The target is the NIF system FeS cluster assembly NifU N-terminal domain-containing protein from Marfavirus.

Target sequence: MKTVEIQRHIIAHVQVEVSNGYTQDLMIEVRGSTIFFRSRGKCTECNTMAAKAHAGKAINAAVALIPEMCDYERNEIGRLVLGLI

Starting nanobody, numbered sequentially along the chain: DVQLVESGGGLVQPGGSLRLSCAASGRTSSSKPTGWFRQAPGKEREFVVAIIRNVYISDAVSLEGRFTISRDNAKNTVYLQINSLRPEDTAVYYCASKGTPSVSGIYSEDSYDYWGQGTLVTVSS

Modelled complex:
Amino acid sequence: MKTVEIQRHIIAHVQVEVSNGYTQDLMIEVRGSTIFFRSRGKCTECNTMAAKAHAGKAINAAVALIPEMCDYERNEIGRLVLGLI
Amino acid sequence: DVQLVESGGGLVQPGGSLRLSCAASGRTSSSKPTGWFRQAPGKEREFVVAIIRNVYISDAVSLEGRFTISRDNAKNTVYLQINSLRPEDTAVYYCASKGTPSVSGIYSEDSYDYWGQGTLVTVSS
């Protein structure tokens, strides 16, 4: 009997406020031990174990894509990533 | 503390659309996750999608743009719009709510404290 297990991966779509009334889409994809961040056609990543040890790793990866992100949004990204992993 | 009632299920043809509703009463909050799960005949219940505040969380393998979650805070109702329906979407759809404002375990049914009764969606040609 052949058993096929499809590895689950999670995508969170976040609309990040970057200026007065404007938003930028950020996609966060957790796949295995890697977290991918995508915005504006670019991609960054960090390791899930690194993010668990220091949420700043995930925040820095997201800020690299959206440097306009305010501190509130940065902290919310960190909290979201920790909840997903 | 929270009561959830799903509605909107029914029989549809492939390619059709349905909007499911999850009306909540009691101590509700948009800061607490609301998720949709489904259980096809003979299968385990599986995560579909969830919403918390301005964040939409999905399983990319199963949801390639056909499922959209939304919320009407005035009505305390969460909606699941299902487009381009396929026979494999046939399932009982459940809404569920976590008792805490945490995304931890968002895709695991064990982390959800309140459940609706389910609404049946049948897709047949």
């Amino acid at each position: 009997m052949k058993t096929v297990e499809i590895q689950r991966h999670i995508i969170a779509h976040v609309q990040v406020e970057v200026s007065n009334g404007y938003t930028q889409d950020l996609m966060i994809e957790v796949r295995g031990s890697t977290i991918f961040f995508r915005s504006r056609g670019k991609c960054t990543e960090c390791n899930t174990m690194a993010a668990k040890a220091h949420a700043g790793k995930a925040i820095n990866a997201a800020v690299a894509l959206i440097p306009e992100m305010c501190d509130y949004e940065r902290n919310e990204i960190g909290r979201l990533v920790l909840g997903l992993i | 503390d929270v009561q959830l009632v799903e509605s909107g299920g029914g029989l549809v043809q492939p390619g059709g659309s349905l909007r499911l509703s999850c009306a909540a009463s009691g101590r509700t909050s948009s800061s607490k996750p609301t998720g949709w799960f489904r259980q096809a005949p003979g299968k385990e219940r599986e995560f579909v999608v969830a919403i918390i505040r301005n964040v939409y969380i999905s399983d990319a393998v199963s949801l390639e743009g056909r499922f959209t979650i939304s919320r009407d805070n005035a009505k305390n109702t969460v909606y699941l719009q299902i487009n381009s329906l396929r026979p494999e979407d046939t399932a009982v759809y459940y809404c569920a709510s976590k008792g805490t404002p945490s995304v931890s375990g968002i895709y695991s049914e064990d982390s959800y404290d309140y459940w609706g009764q389910g609404t049946l969606v049948t897709v047949s040609s």

All structures and binding effects here are computed predictions, not experimental findings.

We begin with Y56F+D59I+G105V. In the binder's CDR2, Y56 pairs backbones with target H13 and rests against it, while D59 grazes target H9. G105, in CDR3, grazes target G83. The predicted complex appears less stable than the starting one. No reliable pose emerges, so the contacts cannot explain why.

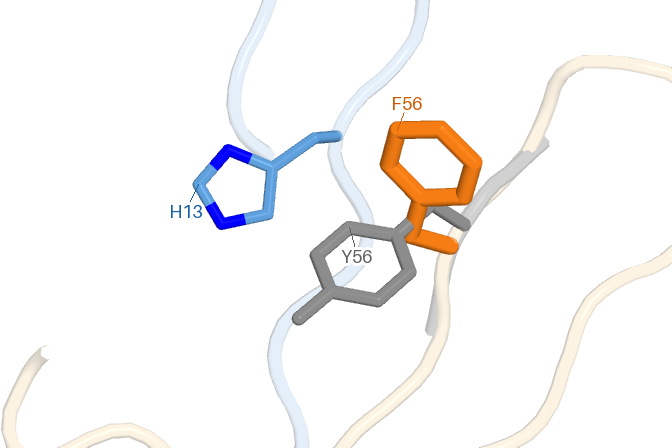
Y56F beside target H13, with the old side chain gray, the new one orange and target residues blue. Throughout, dashed lines are the polar contacts of just the one model drawn; the discussion ignores those that don't recur across predictions.

Next, from the start again, comes V55M+I57L+S58A+D59E. V55 lies against target V14 and L80, I57 against A12 and L84; S58 pairs backbones with target I11, and D59 brushes H9. The combination is predicted to be unfavorable for binding. Its placement is uncertain, though reshaping two hydrophobic contacts together may spoil their fit.

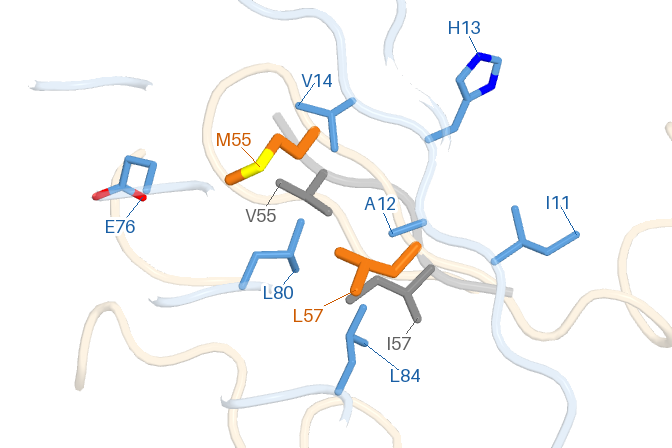
I57L and V55M near target A12, V14, L80 and L84.

Y56T+S58G shrinks the two residues whose backbones bond to target H13 and I11. Predicted binding is stronger than at the start, and this becomes the working design. Both bonds survive, although T56 gives up the tyrosine's packing, and binder L63 takes over from A60 against target I11. Backbone pairing here apparently needs no large side chain.

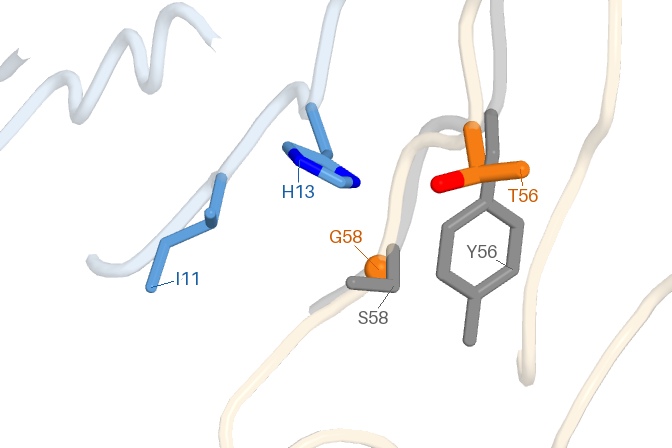
Y56T and S58G beside target H13 and I11.

D59Y replaces the aspartate that skims target H9. Binding is predicted to improve, and we carry Y59 forward. It packs against target R8 and I10, while binder E64 gains contact with I11. The ring probably covers nonpolar surface that a short, charged side chain cannot.

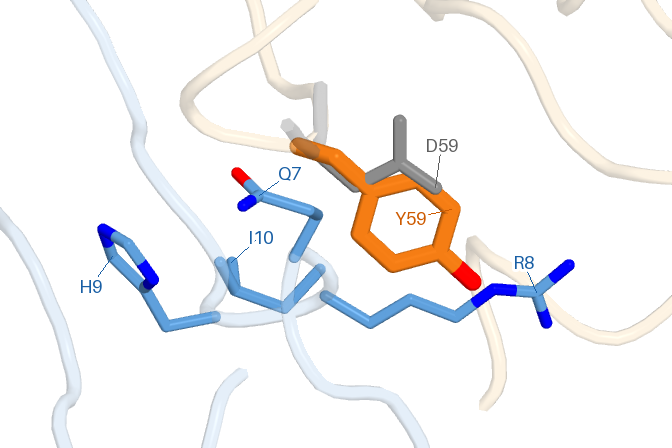
D59Y with target R8, H9 and I10.

Now take N54S+I57L+S104G. N54 hydrogen-bonds to the backbone of target Q15, I57 sits on A12 and L84, and S104 in CDR3 grazes G83. The model says this greatly destabilizes the complex relative to the working design. No dependable pose results, and we cannot single out a cause.

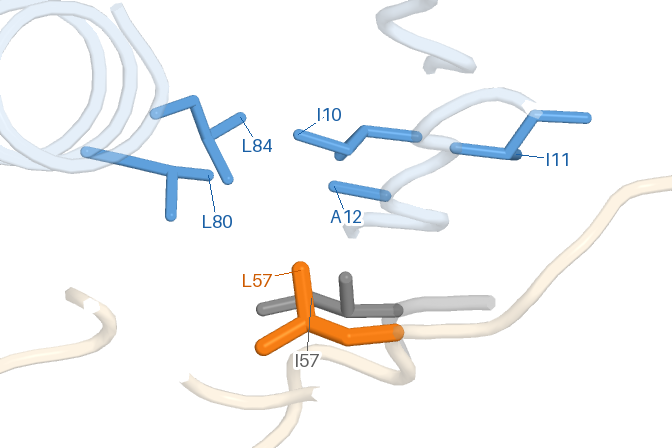
I57L near target A12, L80 and L84.

In R53Y+Y59Q+S104G, R53 starts with a salt bridge to target E76 and packing on Y72, Y59 covers R8 and I10, and S104 skims G83. This form is expected to grip far less tightly. Y53 finds no lasting contact, and Q59 and G104 only brush the target. Losing a charge pair and a packed ring together is the likely cost.

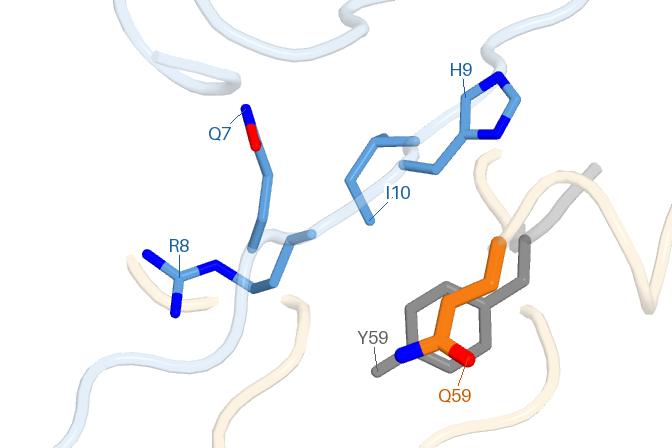
Y59Q with target R8, H9 and I10.

G58R+V103Q changes the glycine paired with target I11 and the CDR3 valine resting on target L80 and G83. The modelled complex appears much less stable than the working design's. R58 adds packing on I11, but binder E64 loses its own. Q103 still touches L80 and bonds to its backbone, yet leaves G83. A polar amide may suit this nonpolar helix face poorly.

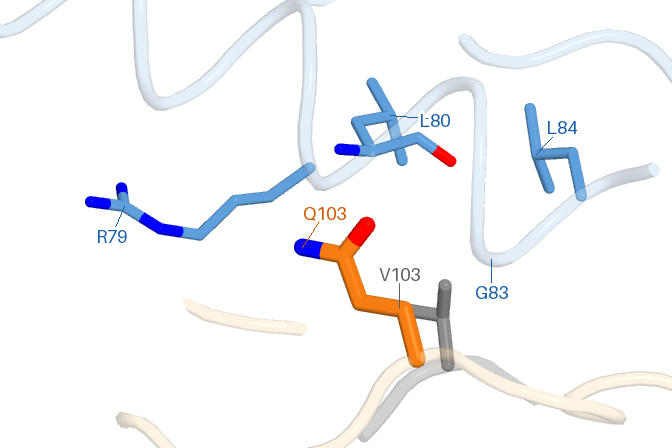
V103Q against target L80, G83 and L84.

I57Y+Y59R+S104R alters the residues on target A12 and L84, on R8 and I10, and beside G83, respectively. It is predicted to be highly unfavorable for binding. The binder cannot be placed with confidence; tyrosine may crowd the hydrophobic patch, and arginine at 59 may repel target R8.

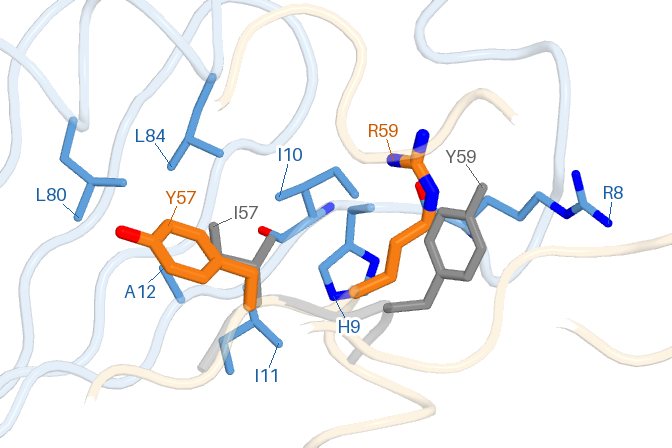
I57Y and Y59R, laid onto the earlier design's pose, near target R8, I10, A12 and L84.

I57Q+Y59Q+V103I revisits the contacts with target A12 and L84 and with R8 and I10, and enlarges the valine on L80 and G83. Against the working design, computed binding is far weaker. The pose is unresolved, but two polar amides plausibly make poor substitutes for hydrophobic packing.

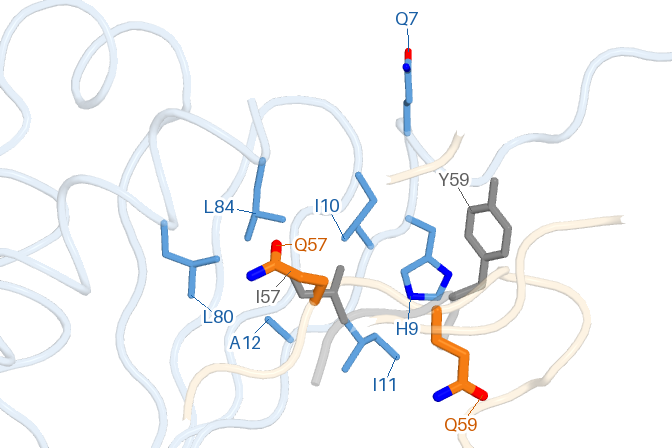
I57Q and Y59Q near target I10, A12 and L84.

S102D changes a CDR3 serine with no persistent target contact. Predicted binding is about unchanged, and the working design stays. The aspartate makes no lasting contact either, which probably explains why the charge matters so little.

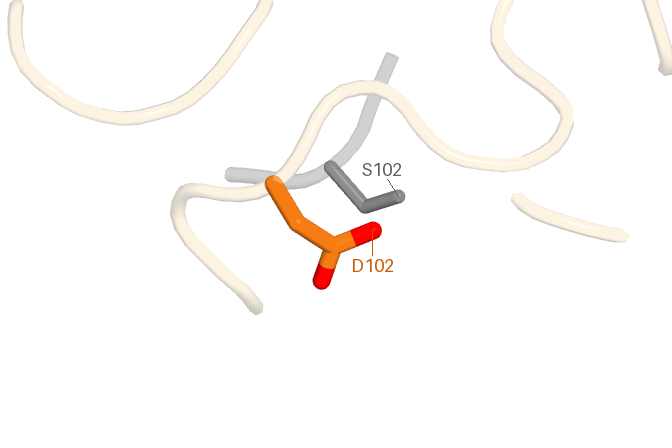
S102D, with no target residue close enough to draw.

Consider V55Y+T56H+G58N+V103L. The valines flank target L80, with V55 also on V14 and V103 on G83, while T56 and G58 pair with target H13 and I11. The replacements are predicted to destabilize the complex severely. All four add bulk, which may cause crowding, though there is no trustworthy pose to check.

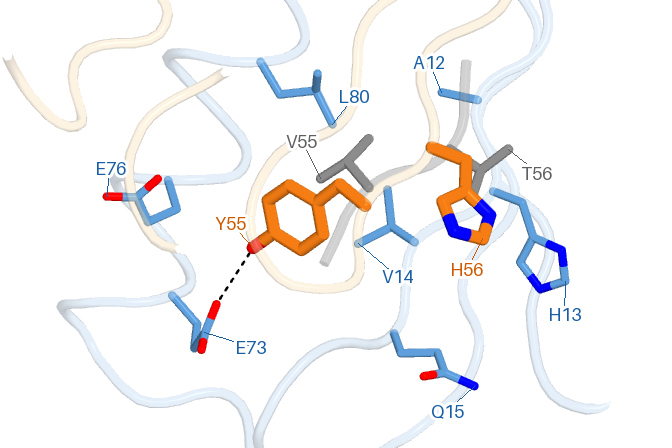
V55Y and T56H near target H13, V14 and L80.

R53W+Y59D+S104R changes the arginine on target E76 and Y72, the tyrosine on R8 and I10, and the serine near G83. This binder is expected to grip less tightly. W53 keeps Y72 but loses the salt bridge, D59 and R104 make only glancing contacts, and binder E64 leaves target I11. Undoing the earlier gain at 59 probably contributes.

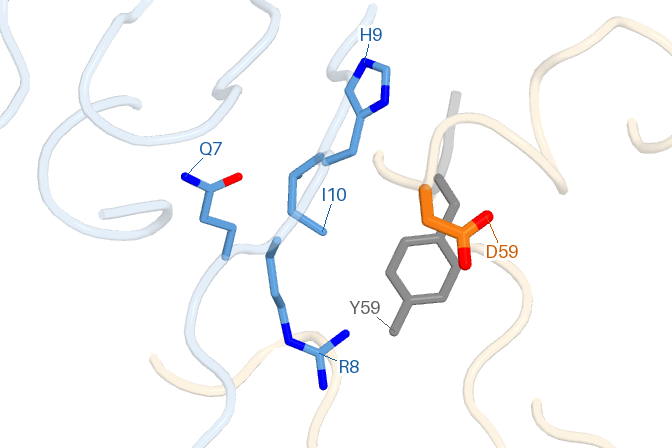
Y59D with target R8, H9 and I10.

I57M+Y59W+V103F+S104H enlarges the residues on target A12 and L84, on R8 and I10, on L80 and G83, and beside G83, in that order. The computed complex looks far less stable. M57 additionally reaches target L80, W59 loses R8, F103 trades G83 for R79, and H104 only skims G83. Packing largely persists, so the contacts do not fully explain the drop.

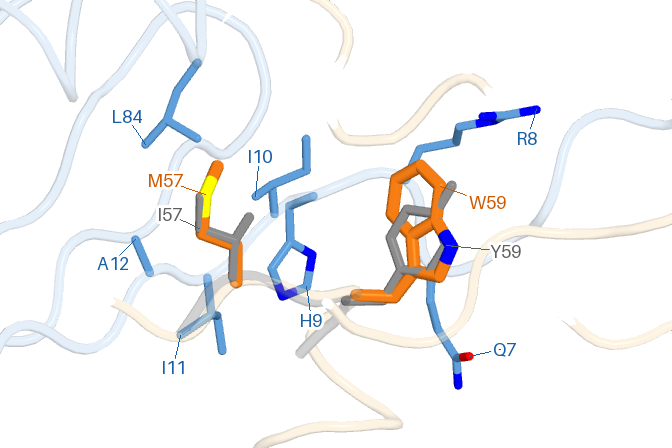
I57M and Y59W near target R8, I10, A12 and L84.

N54D changes an asparagine that bonds to the backbone of target Q15 through both its own backbone and its side chain. The replacement is unfavorable for predicted binding. Only the backbone pairing remains, probably because aspartate lacks the amide's hydrogen-bond donor.

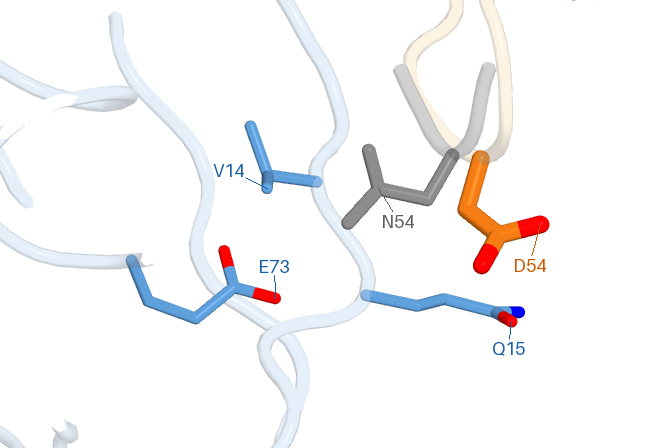
N54D beside target V14 and Q15.

S104A removes the hydroxyl from the serine grazing target G83. Predicted binding is roughly equivalent, so we keep the working design. Alanine touches G83 just as lightly, suggesting that the hydroxyl contributes little.

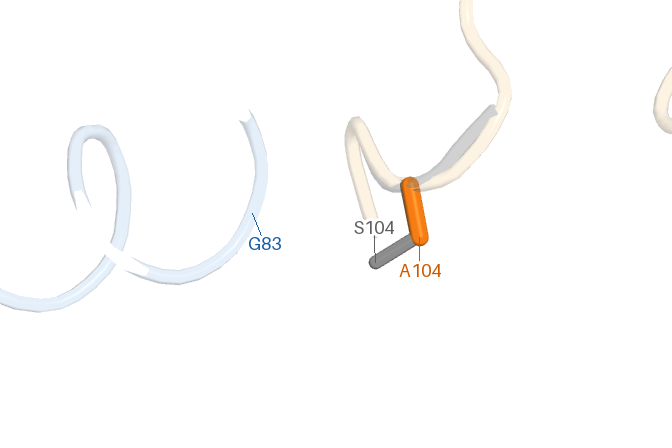
S104A beside target G83.

Next is I57T+Y59T+S104A+Y107R. I57 lies on target A12 and L84, Y59 on R8 and I10, S104 near G83, and CDR3's Y107 on I10. Modelled binding is sharply reduced, and no clear pose emerges. Since S104A alone changes little, suspicion falls on the others, which shed hydrophobic surface and may put positive charge near target R8.

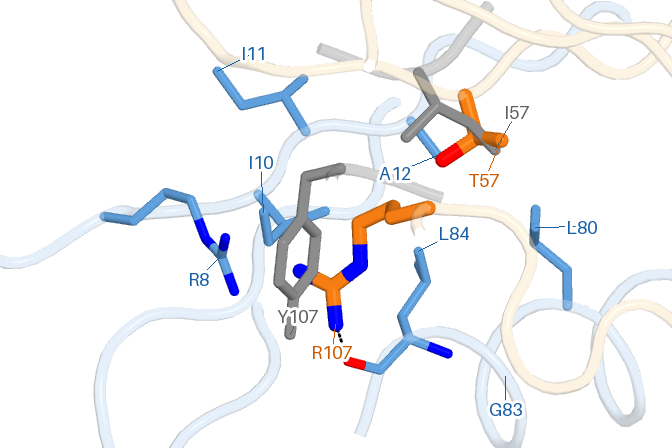
I57T and Y107R near target R8, I10, A12 and L84.

G58H+Y59L+S104V changes the backbone partner of target I11, the ring on R8 and I10, and the serine beside G83. It is predicted to stabilize the complex and becomes the working design. H58 keeps the pairing, packs on target I11 and hydrogen-bonds to H13; L59 retains R8, and V104 settles onto G83. These contacts may together outweigh the loss of target I10 by position 59 and of I11 by binder E64.

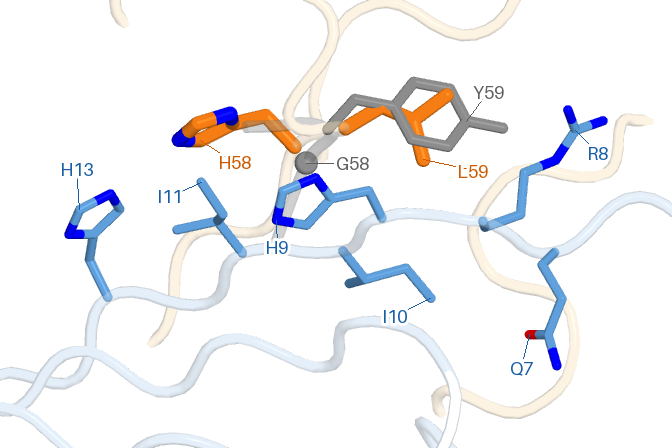
G58H and Y59L near target R8, I11 and H13.

In R53K+V55G+I57L+L59P, the outgoing residues engage target E76, V14 and L80, A12 and L84, and R8, respectively. The predicted grip is far looser than the working design's. K53 swaps the salt bridge for a hydrogen bond to target Y72, G55 and P59 scarcely reach the target, and binder V103 leaves L84. L57 keeps its packing and adds target I10, so the losses elsewhere are the likelier cause.

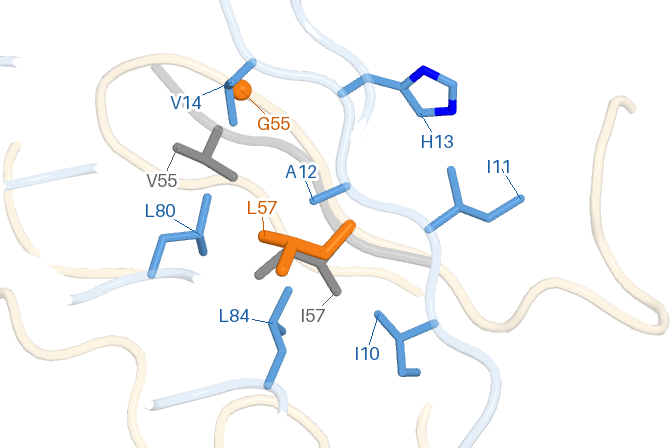
I57L and V55G near target A12, V14, L80 and L84.

Now H58G+S102D+V104Y+Y107D. H58 engages target I11 and H13, S102 has no steady partner, V104 rests on G83, and Y107 on R8 and I10. The predicted complex appears more stable, and we keep all four replacements. G58 retains only the backbone pairing, and D102 stays free. Y104 covers target L82 and G83, while D107 forms a salt bridge with R8 and still touches I10. Binder E64 regains target I11, though close to the like-charged E29. The new bridge and wider helix coverage probably help, but neither is tested alone.

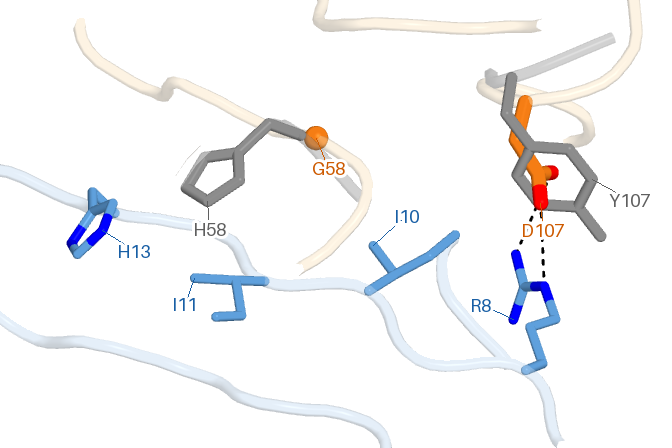
H58G and Y107D near target R8, I10, I11 and H13.

That design is the best overall, predicted to bind far better than the start, with a confidently modelled interface. Relative to the start, it carries Y56T+S58G+D59L+S102D+S104Y+Y107D.

Final sequence: DVQLVESGGGLVQPGGSLRLSCAASGRTSSSKPTGWFRQAPGKEREFVVAIIRNVTIGLAVSLEGRFTISRDNAKNTVYLQINSLRPEDTAVYYCASKGTPDVYGIDSEDSYDYWGQGTLVTVSS

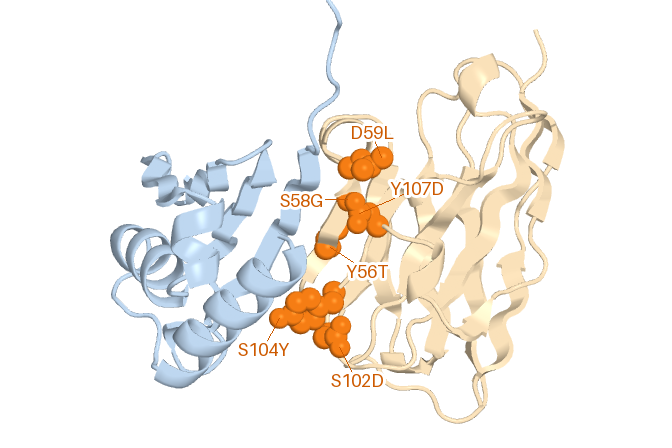
The whole final complex, target pale blue and binder pale orange, with side chains that differ from the start as orange spheres.

So what does this target want? The predictions favor a binder that pairs backbones with the target strand, through binder positions 56, 58 and 60 against target H13, I11 and H9. Threonine suits 56, and both glycine and histidine can serve at 58. Binder L63 and E64 add packing on target I11.

Between that strand and the target helix bearing L80 and L84, the predictions favor compact hydrophobic side chains: binder V55, I57 and V103. Every design replacing any of them ranks lower, although always with other changes alongside. Tyrosine or leucine at binder 59 features in the gains, even though L59 is not among the main final contacts, and valine or tyrosine at 104 covers target G83.

At the edges, the favored charges are binder R53 opposite target E76 and D107 opposite R8, while position 102 tolerates serine or aspartate. The predictions argue against aspartate in place of binder N54, against giving up the salt bridge at 53, and against making the hydrophobic center bulkier or more polar.